# Changing a minibinder against a putative Fis-like DNA-binding protein

The starting design is an 82-residue, three-helix minibinder that lies against a putative Fis-like DNA-binding protein from Gammaproteobacteria, mainly through its first and third helices. All structures and binding effects here come from computer modelling, not from experiment.

Target sequence: MEGTAIMEADTLIQEPEVIKPVETGQSFASSVQQSLQSYFARLDGEDPVNLYSMVLAEMEVPLLRVVMRYTKNNQSKAAKILGLSRGTLRKKLAIYQIDESRR

Starting binder sequence: SKKAKRRRLLKEIMRDSVKNFEKQLEELLKEAEEEAEEEEDDDEVVEKVMSGAMKPFLKNFDRFLKEVKKIEEELEEEEEED

Predicted structure:
């Protein structure tokens, strides 16, 4: 009694190939777009939720960890390098529980 | 639970892309650090060199995030059709 498995109309407005990378010299974005296409194909009919926040967290954590390591946990330096205010950086470090300072 | 499965699936699918992103970042900062050390390890010079190298990297990251946000907004518009 189950009808069609997956309908493309209202649930997934974008077919996987609609989000095609066209910029060869910037393959970072195209690589992630391909990964997202695979993710959508594997969702088994569910809408993705919190997509932006999940992707942001996956990428921002390594960004902050590496910069903090190279600045030897100097938040002022790290903030300048990242183009953030110190307050913003401190909030992000707390949210992601990046515990690089023991002071 | 379906929520936990979705989180694990996304993490698995993005693993290589995240690893590549991190590798590019590490290479960028390593090169900037080496360049700055040739100039007598001045703390202000190090910050300037690293900040300059980071600008285009962060610009590409911001562009990518805008694309992800656009995808999410398009999905939310479909839910709004009630």

Binder helix 1 runs from the target's L43 and E46, past V55 and M59, to Y70. Helix 2 forms salt bridges with target K77 and K80, while helix 3 covers hydrophobic target residues including F28, L63 and I81. Each mutant is built on and compared with the template, the best design so far.

## M54W

Predicted binding is stronger with M54W. In binder helix 3, the methionine touches only target I81. Tryptophan keeps that contact, reaches target L63 and V67, and hydrogen-bonds to the I81 backbone. Its large ring probably fills this hydrophobic patch better, while offering a hydrogen-bond donor that methionine lacks. This mutant becomes the template.

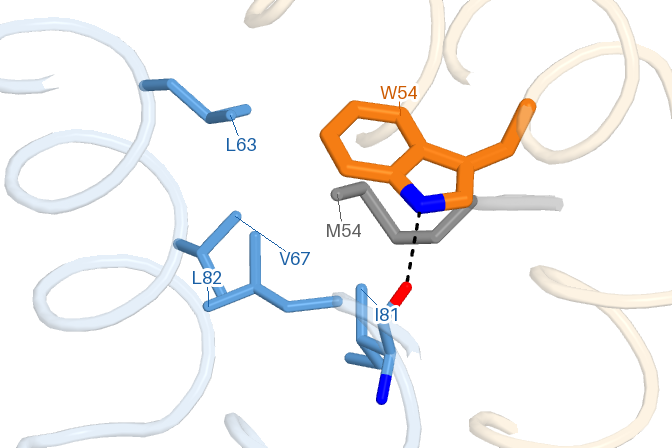
M54W beside target L63, V67, I81 and L82, with the old side chain gray, the new one orange and target residues blue. Each close-up shows one of several predicted models, with close polar atoms joined by dashes; the text follows the consensus of the predictions, so the two can differ.

## K3M+R6Q+I13V

Together, these helix 1 changes are predicted to improve binding. Binder K3 only grazes target N50, whereas methionine rests on target V49. Q6 gives up arginine's salt bridge to target E46 but hydrogen-bonds to target Y39 and the V49 backbone, keeping the bond to the D47 backbone. The smaller V13 retains target Y39 and R42. Glutamine's ability to both donate and accept hydrogen bonds may suit this loop, though no change is tested alone. All three are carried forward.

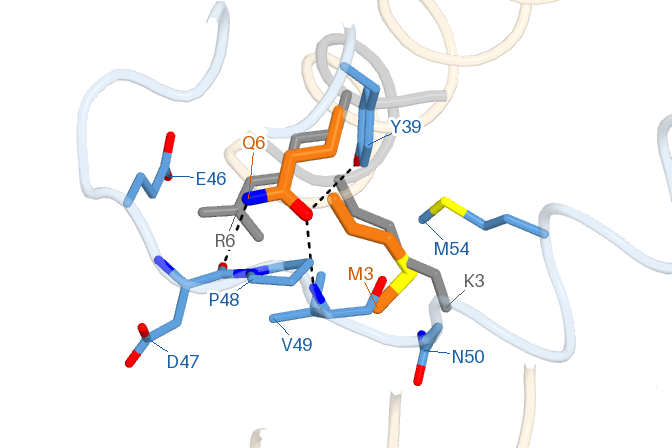
R6Q and K3M with target Y39, E46, D47, P48, V49 and N50.

## K2R+M14L

This pair is predicted to be neutral. Near the binder's N-terminus, R2 adds a salt bridge to lysine's existing contact with target E46. Further along helix 1, leucine keeps target E58 but loses methionine's contacts with V55 and M59. A gain may offset a loss, or both may matter little. The template stays.

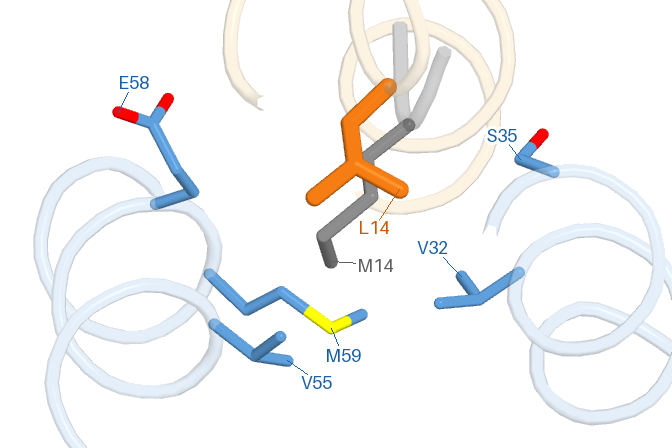
M14L with target V32, S35, V55, E58 and M59.

## L10K+D42K

Predicted binding is far weaker with L10K+D42K. In the template, binder L10 nestles against target Y39, M54 and V55, and binder D42 pairs with target K77 and N74. The mutant cannot be placed reliably, so its contacts are unknown. Burying a charge at position 10 and putting lysine opposite lysine at 42 are both plausible costs. Neither change is kept.

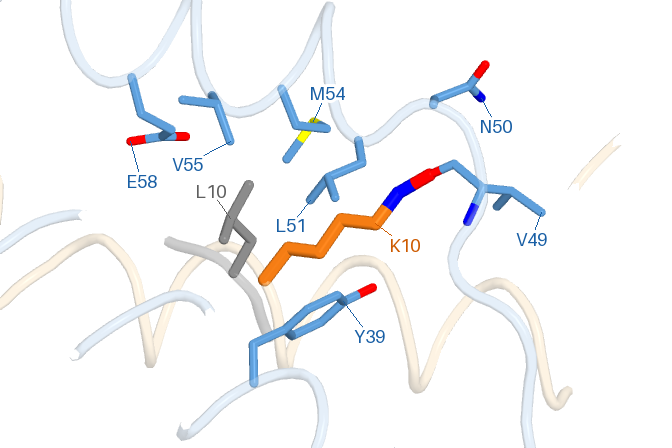
L10K with target residues including Y39, M54 and V55.

## S17P

On its own, S17P is predicted to be strongly deleterious. The serine, midway along binder helix 1, hydrogen-bonds to target S31 and S35. Proline makes neither bond and only skims the surface, and binder M14 loses target V55. Lacking a hydroxyl and a backbone NH, proline may disturb the local fit in this sequence context. The template keeps serine.

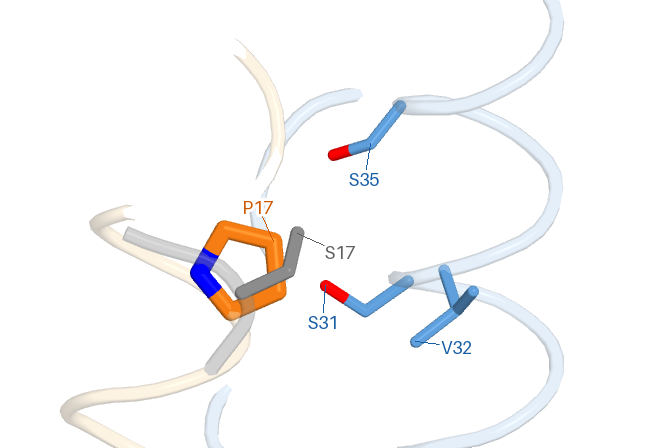
S17P with target S31, V32 and S35.

## F21Y+Q24Y

These helix 1 changes are predicted to impair binding. Y21 preserves phenylalanine's contacts with target F28 and M59, adding P62 and a hydrogen bond to the M59 backbone. Y24 meets target T24, where glutamine only brushed Q26, S27 and F28. Elsewhere, binder V13 loses its backbone bond to target S35, and M14 loses target V55. The larger side chains may shift the helix, and both are dropped.

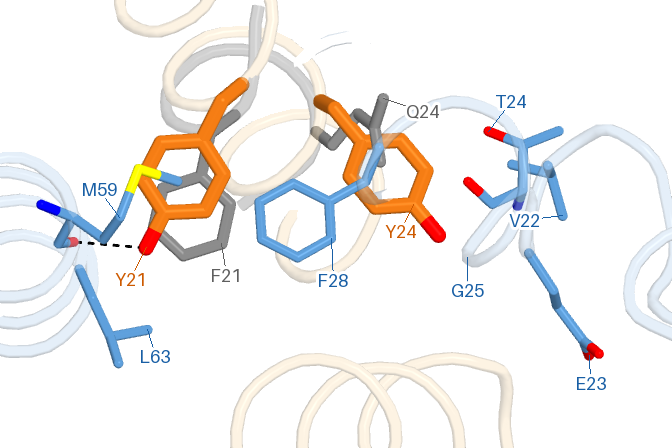
F21Y and Q24Y with target residues including T24, F28, M59 and L63.

## K2R+M14L+S17P

Predicted binding is about the same with this combination. Binder R2 adds a hydrogen bond to the target D47 backbone, and L14 trades target V55 and M59 for V32. P17 again lacks serine's hydrogen bonds but now sits against target S31 and V32. Proline's penalty therefore depends on context; the neighboring leucine may help it settle, though the contacts do not establish this. The template is unchanged.

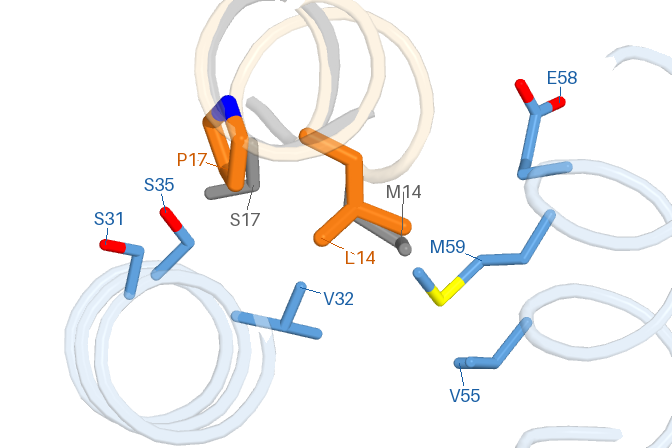
M14L and S17P with target S31, V32, S35, V55, E58 and M59.

## F21W+Q24L+A32F+W54Y

This mutant is predicted to be very harmful. Binder W21 adds target P62 and L63 to phenylalanine's contacts, L24 loses glutamine's faint touch, and F32, like alanine, hardly reaches target Y70. Y54 retains target I81 but loses L63, V67 and the backbone hydrogen bond. Undoing tryptophan's gains is a likely cost, although the other changes may contribute. None is kept.

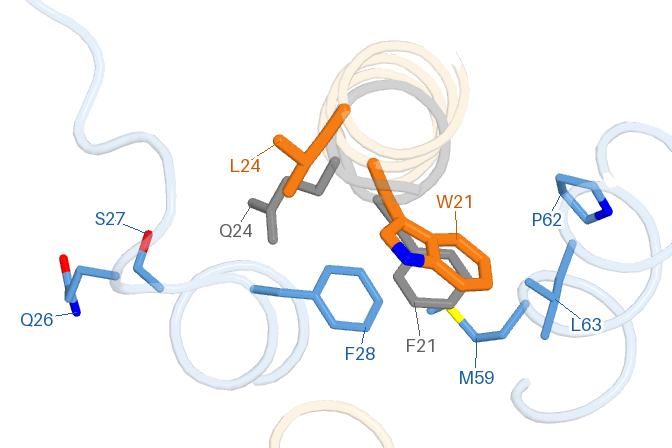
F21W and Q24L with target Q26, S27, F28, M59, P62 and L63.

## F21L+E33A+L58A

Predicted binding becomes much weaker with these smaller side chains. Binder L21 holds target F28 but not M59, A33 nearly loses glutamate's contact with target Y70, and A58 gives up leucine's light touch on target L63, I81 and L82. Thinner packing at several sites probably adds up, and the template stays.

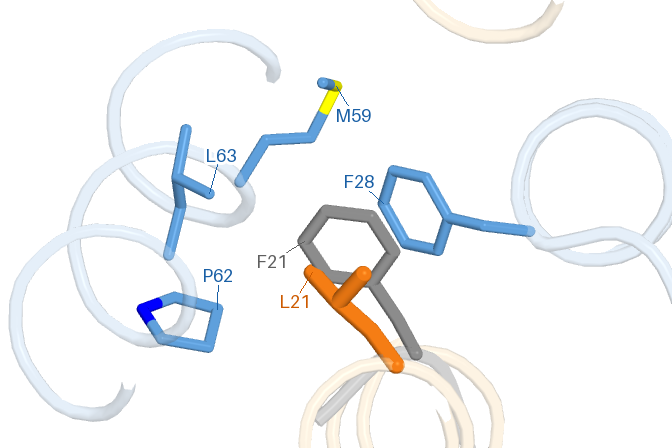
F21L with target F28, M59, P62 and L63.

## K2R+E39A+L75N+E77V

This set is predicted to be beneficial. Binder R2 adds a salt bridge to target E46, a hydrogen bond to the D47 backbone and contact with V49. N75 loosens leucine's contact with target P48, and binder positions 39 and 77 make no lasting contact before or after. Arginine offers the visible gain, but it also appears in neutral mutants, so the contacts do not fully explain this result. Removing two negative charges might also help. All four changes join the template.

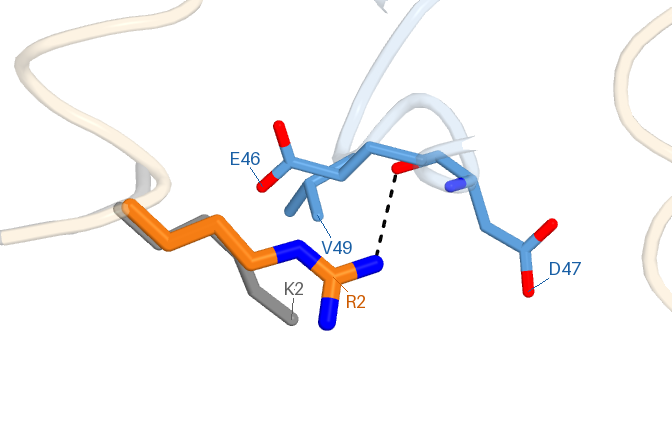
K2R with target E46, D47 and V49.

## K11R+S51R+F64V

These changes are predicted to impair binding severely. Binder R11 preserves lysine's salt bridge to target E58, and position 51 stays clear of the target with either residue. In helix 3, V64 keeps target A29, V32 and M59 but loses phenylalanine's contact with F28, while binder F21 loses target M59. A loosened aromatic cluster is a reasonable, unproven explanation. The template stays.

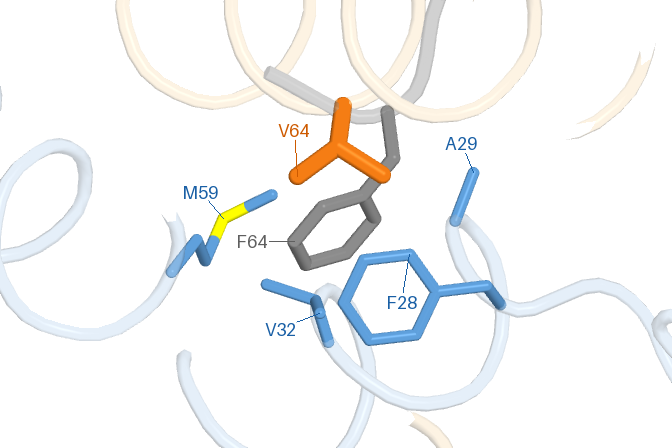
F64V with target F28, A29, V32 and M59, the old binder laid onto the new pose.

## Q24N+F61A+E72A

Predicted binding is far weaker for this mutant. Binder F61 spans target F28, M59 and L63, whereas alanine scarcely reaches M59. N24 loses glutamine's marginal contacts, and A72 exchanges a hydrogen bond to the target L51 backbone for packing against L51 and Y52. A cavity left by the missing ring seems the likeliest cost, though the lost bond may also count. None is carried forward.

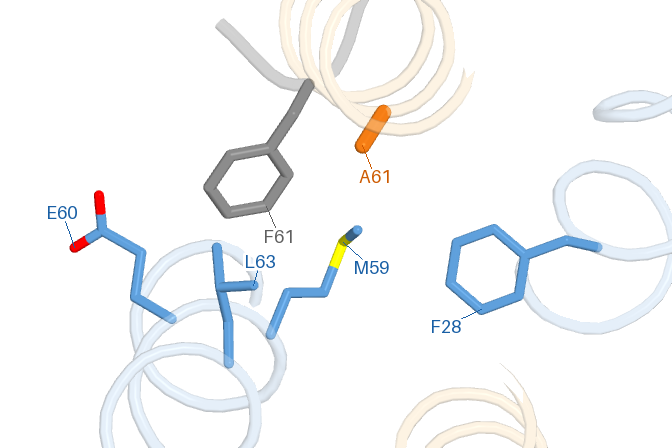
F61A with target F28, M59, E60 and L63.

## K5R+E33F

The pair K5R+E33F is predicted to be helpful. Binder K5 has no stable partner, but arginine forms a salt bridge with target E46. At the other end of helix 1, F33 keeps glutamate's contact with target Y70 and adds I81. Each suits its surroundings, a positive charge by an acidic loop and a ring on a hydrophobic surface, so either could be responsible. Although binder S17 loses its hydrogen bonds to target S31, this becomes the template.

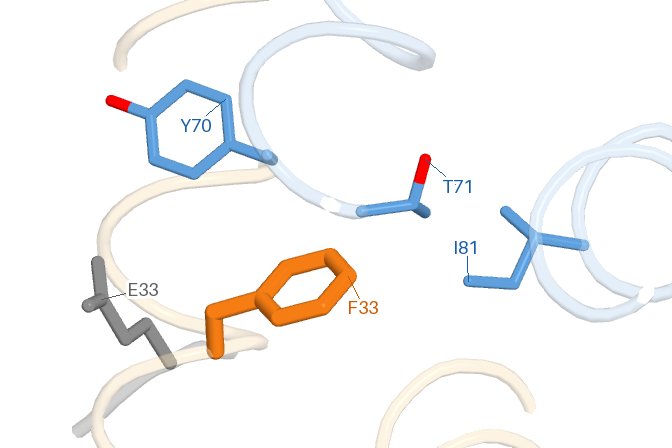
E33F with target Y70, T71 and I81.

## F21W+E22I

Together these changes are predicted to be highly deleterious. Binder W21 keeps target F28 and M59 and swaps P62 for L63, while I22 touches target P62 just as glutamate does. Binder F61 and F64 both lose target F28, suggesting that the bulkier ring may rearrange the cluster. Both changes are dropped.

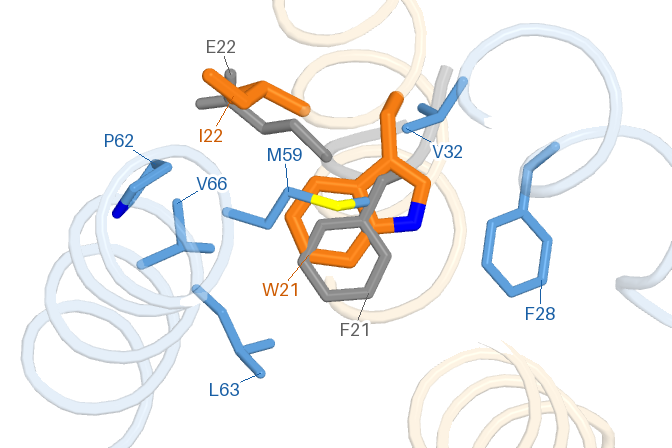
F21W and E22I with target F28, V32, M59, P62, L63 and V66.

## F21W+F64V

Predicted binding is weaker with F21W+F64V. Binder W21 again trades target P62 for L63. V64 retains target F28, A29 and V32 but loses Q33 and M59, and binder M14 also loses target M59. The setback is milder than in other tryptophan-21 mutants, perhaps because valine leaves room for the larger ring. The template keeps both phenylalanines.

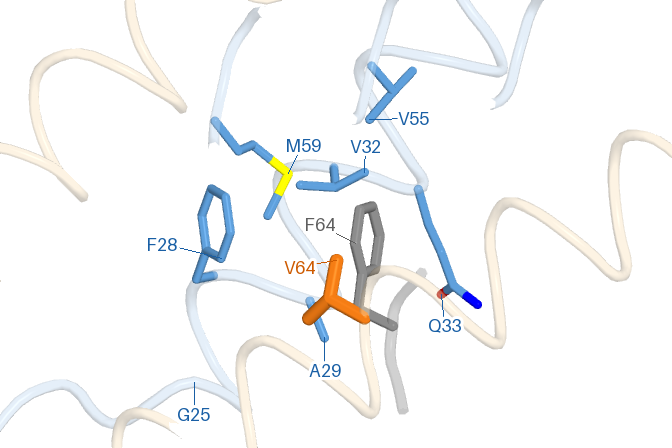
F64V with target residues including F28, A29, V32, Q33 and M59.

## L10V+F21W

This pair is predicted to impair binding greatly. The shorter binder V10 holds target Y39 and M54 but no longer reaches V55. W21 makes the same exchange of target P62 for L63, and binder Q24 and F57 lose target F28. Underfilling one site and crowding another could both contribute. Neither change is kept.

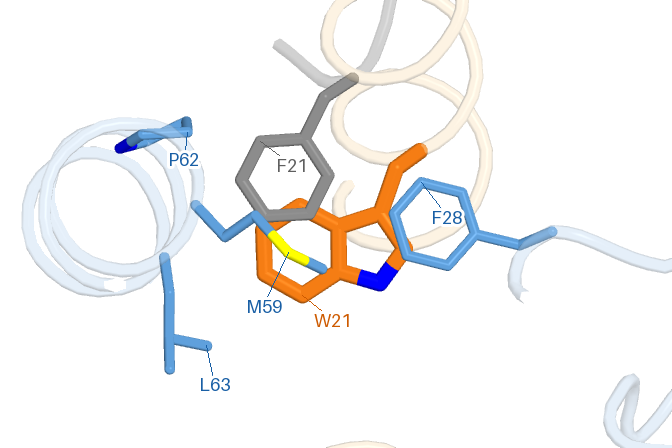
F21W with target F28, M59, P62 and L63.

## The best design and what the target wants

The best design carries K2R+K3M+K5R+R6Q+I13V+E33F+E39A+M54W+L75N+E77V. Its interface is modelled with confidence, and its predicted binding is far stronger than the starting design's.

Final binder sequence: SRMARQRRLLKEVMRDSVKNFEKQLEELLKEAFEEAEEAEDDDEVVEKVMSGAWKPFLKNFDRFLKEVKKIEEENEVEEEED

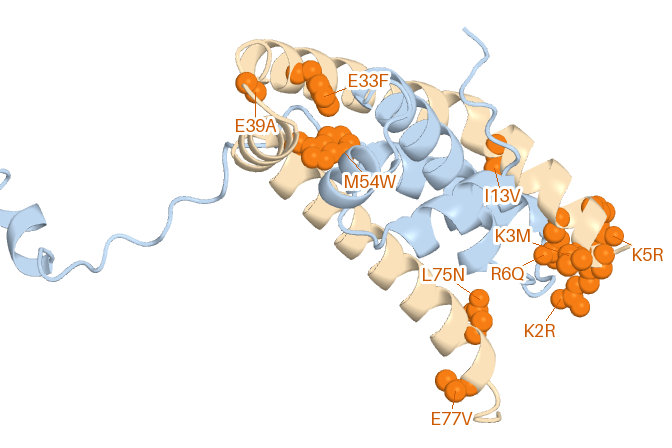
The whole final complex, with the target pale blue, the binder pale orange and side chains that differ from the start as orange spheres.

The predictions favor a well-filled hydrophobic center. Binder F21, F61 and F64 surround target F28 and M59, while L10 and M14 cover target V55. Tryptophan at binder position 54, against target L63, V67 and I81, is the only gain shown by a single change. Phenylalanine at 33 appears to extend that patch toward target Y70.

Around this center, the predictions favor complementary polar groups: arginines at binder positions 2 and 5 facing target E46, glutamine at 6 bonding to the adjoining loop backbone, serine at 17 by target S35, and aspartate at 42 opposite target K77.

They disfavor smaller side chains at binder positions 10, 61 and 64, tyrosine at 54, lysines at 10 and 42, and leucine, tyrosine or tryptophan at 21, although all these were tried alongside other changes. Proline at 17 is risky, being tolerated only with K2R+M14L. Above all, the predictions favor filling the target's hydrophobic surface without crowding the phenylalanines around its F28.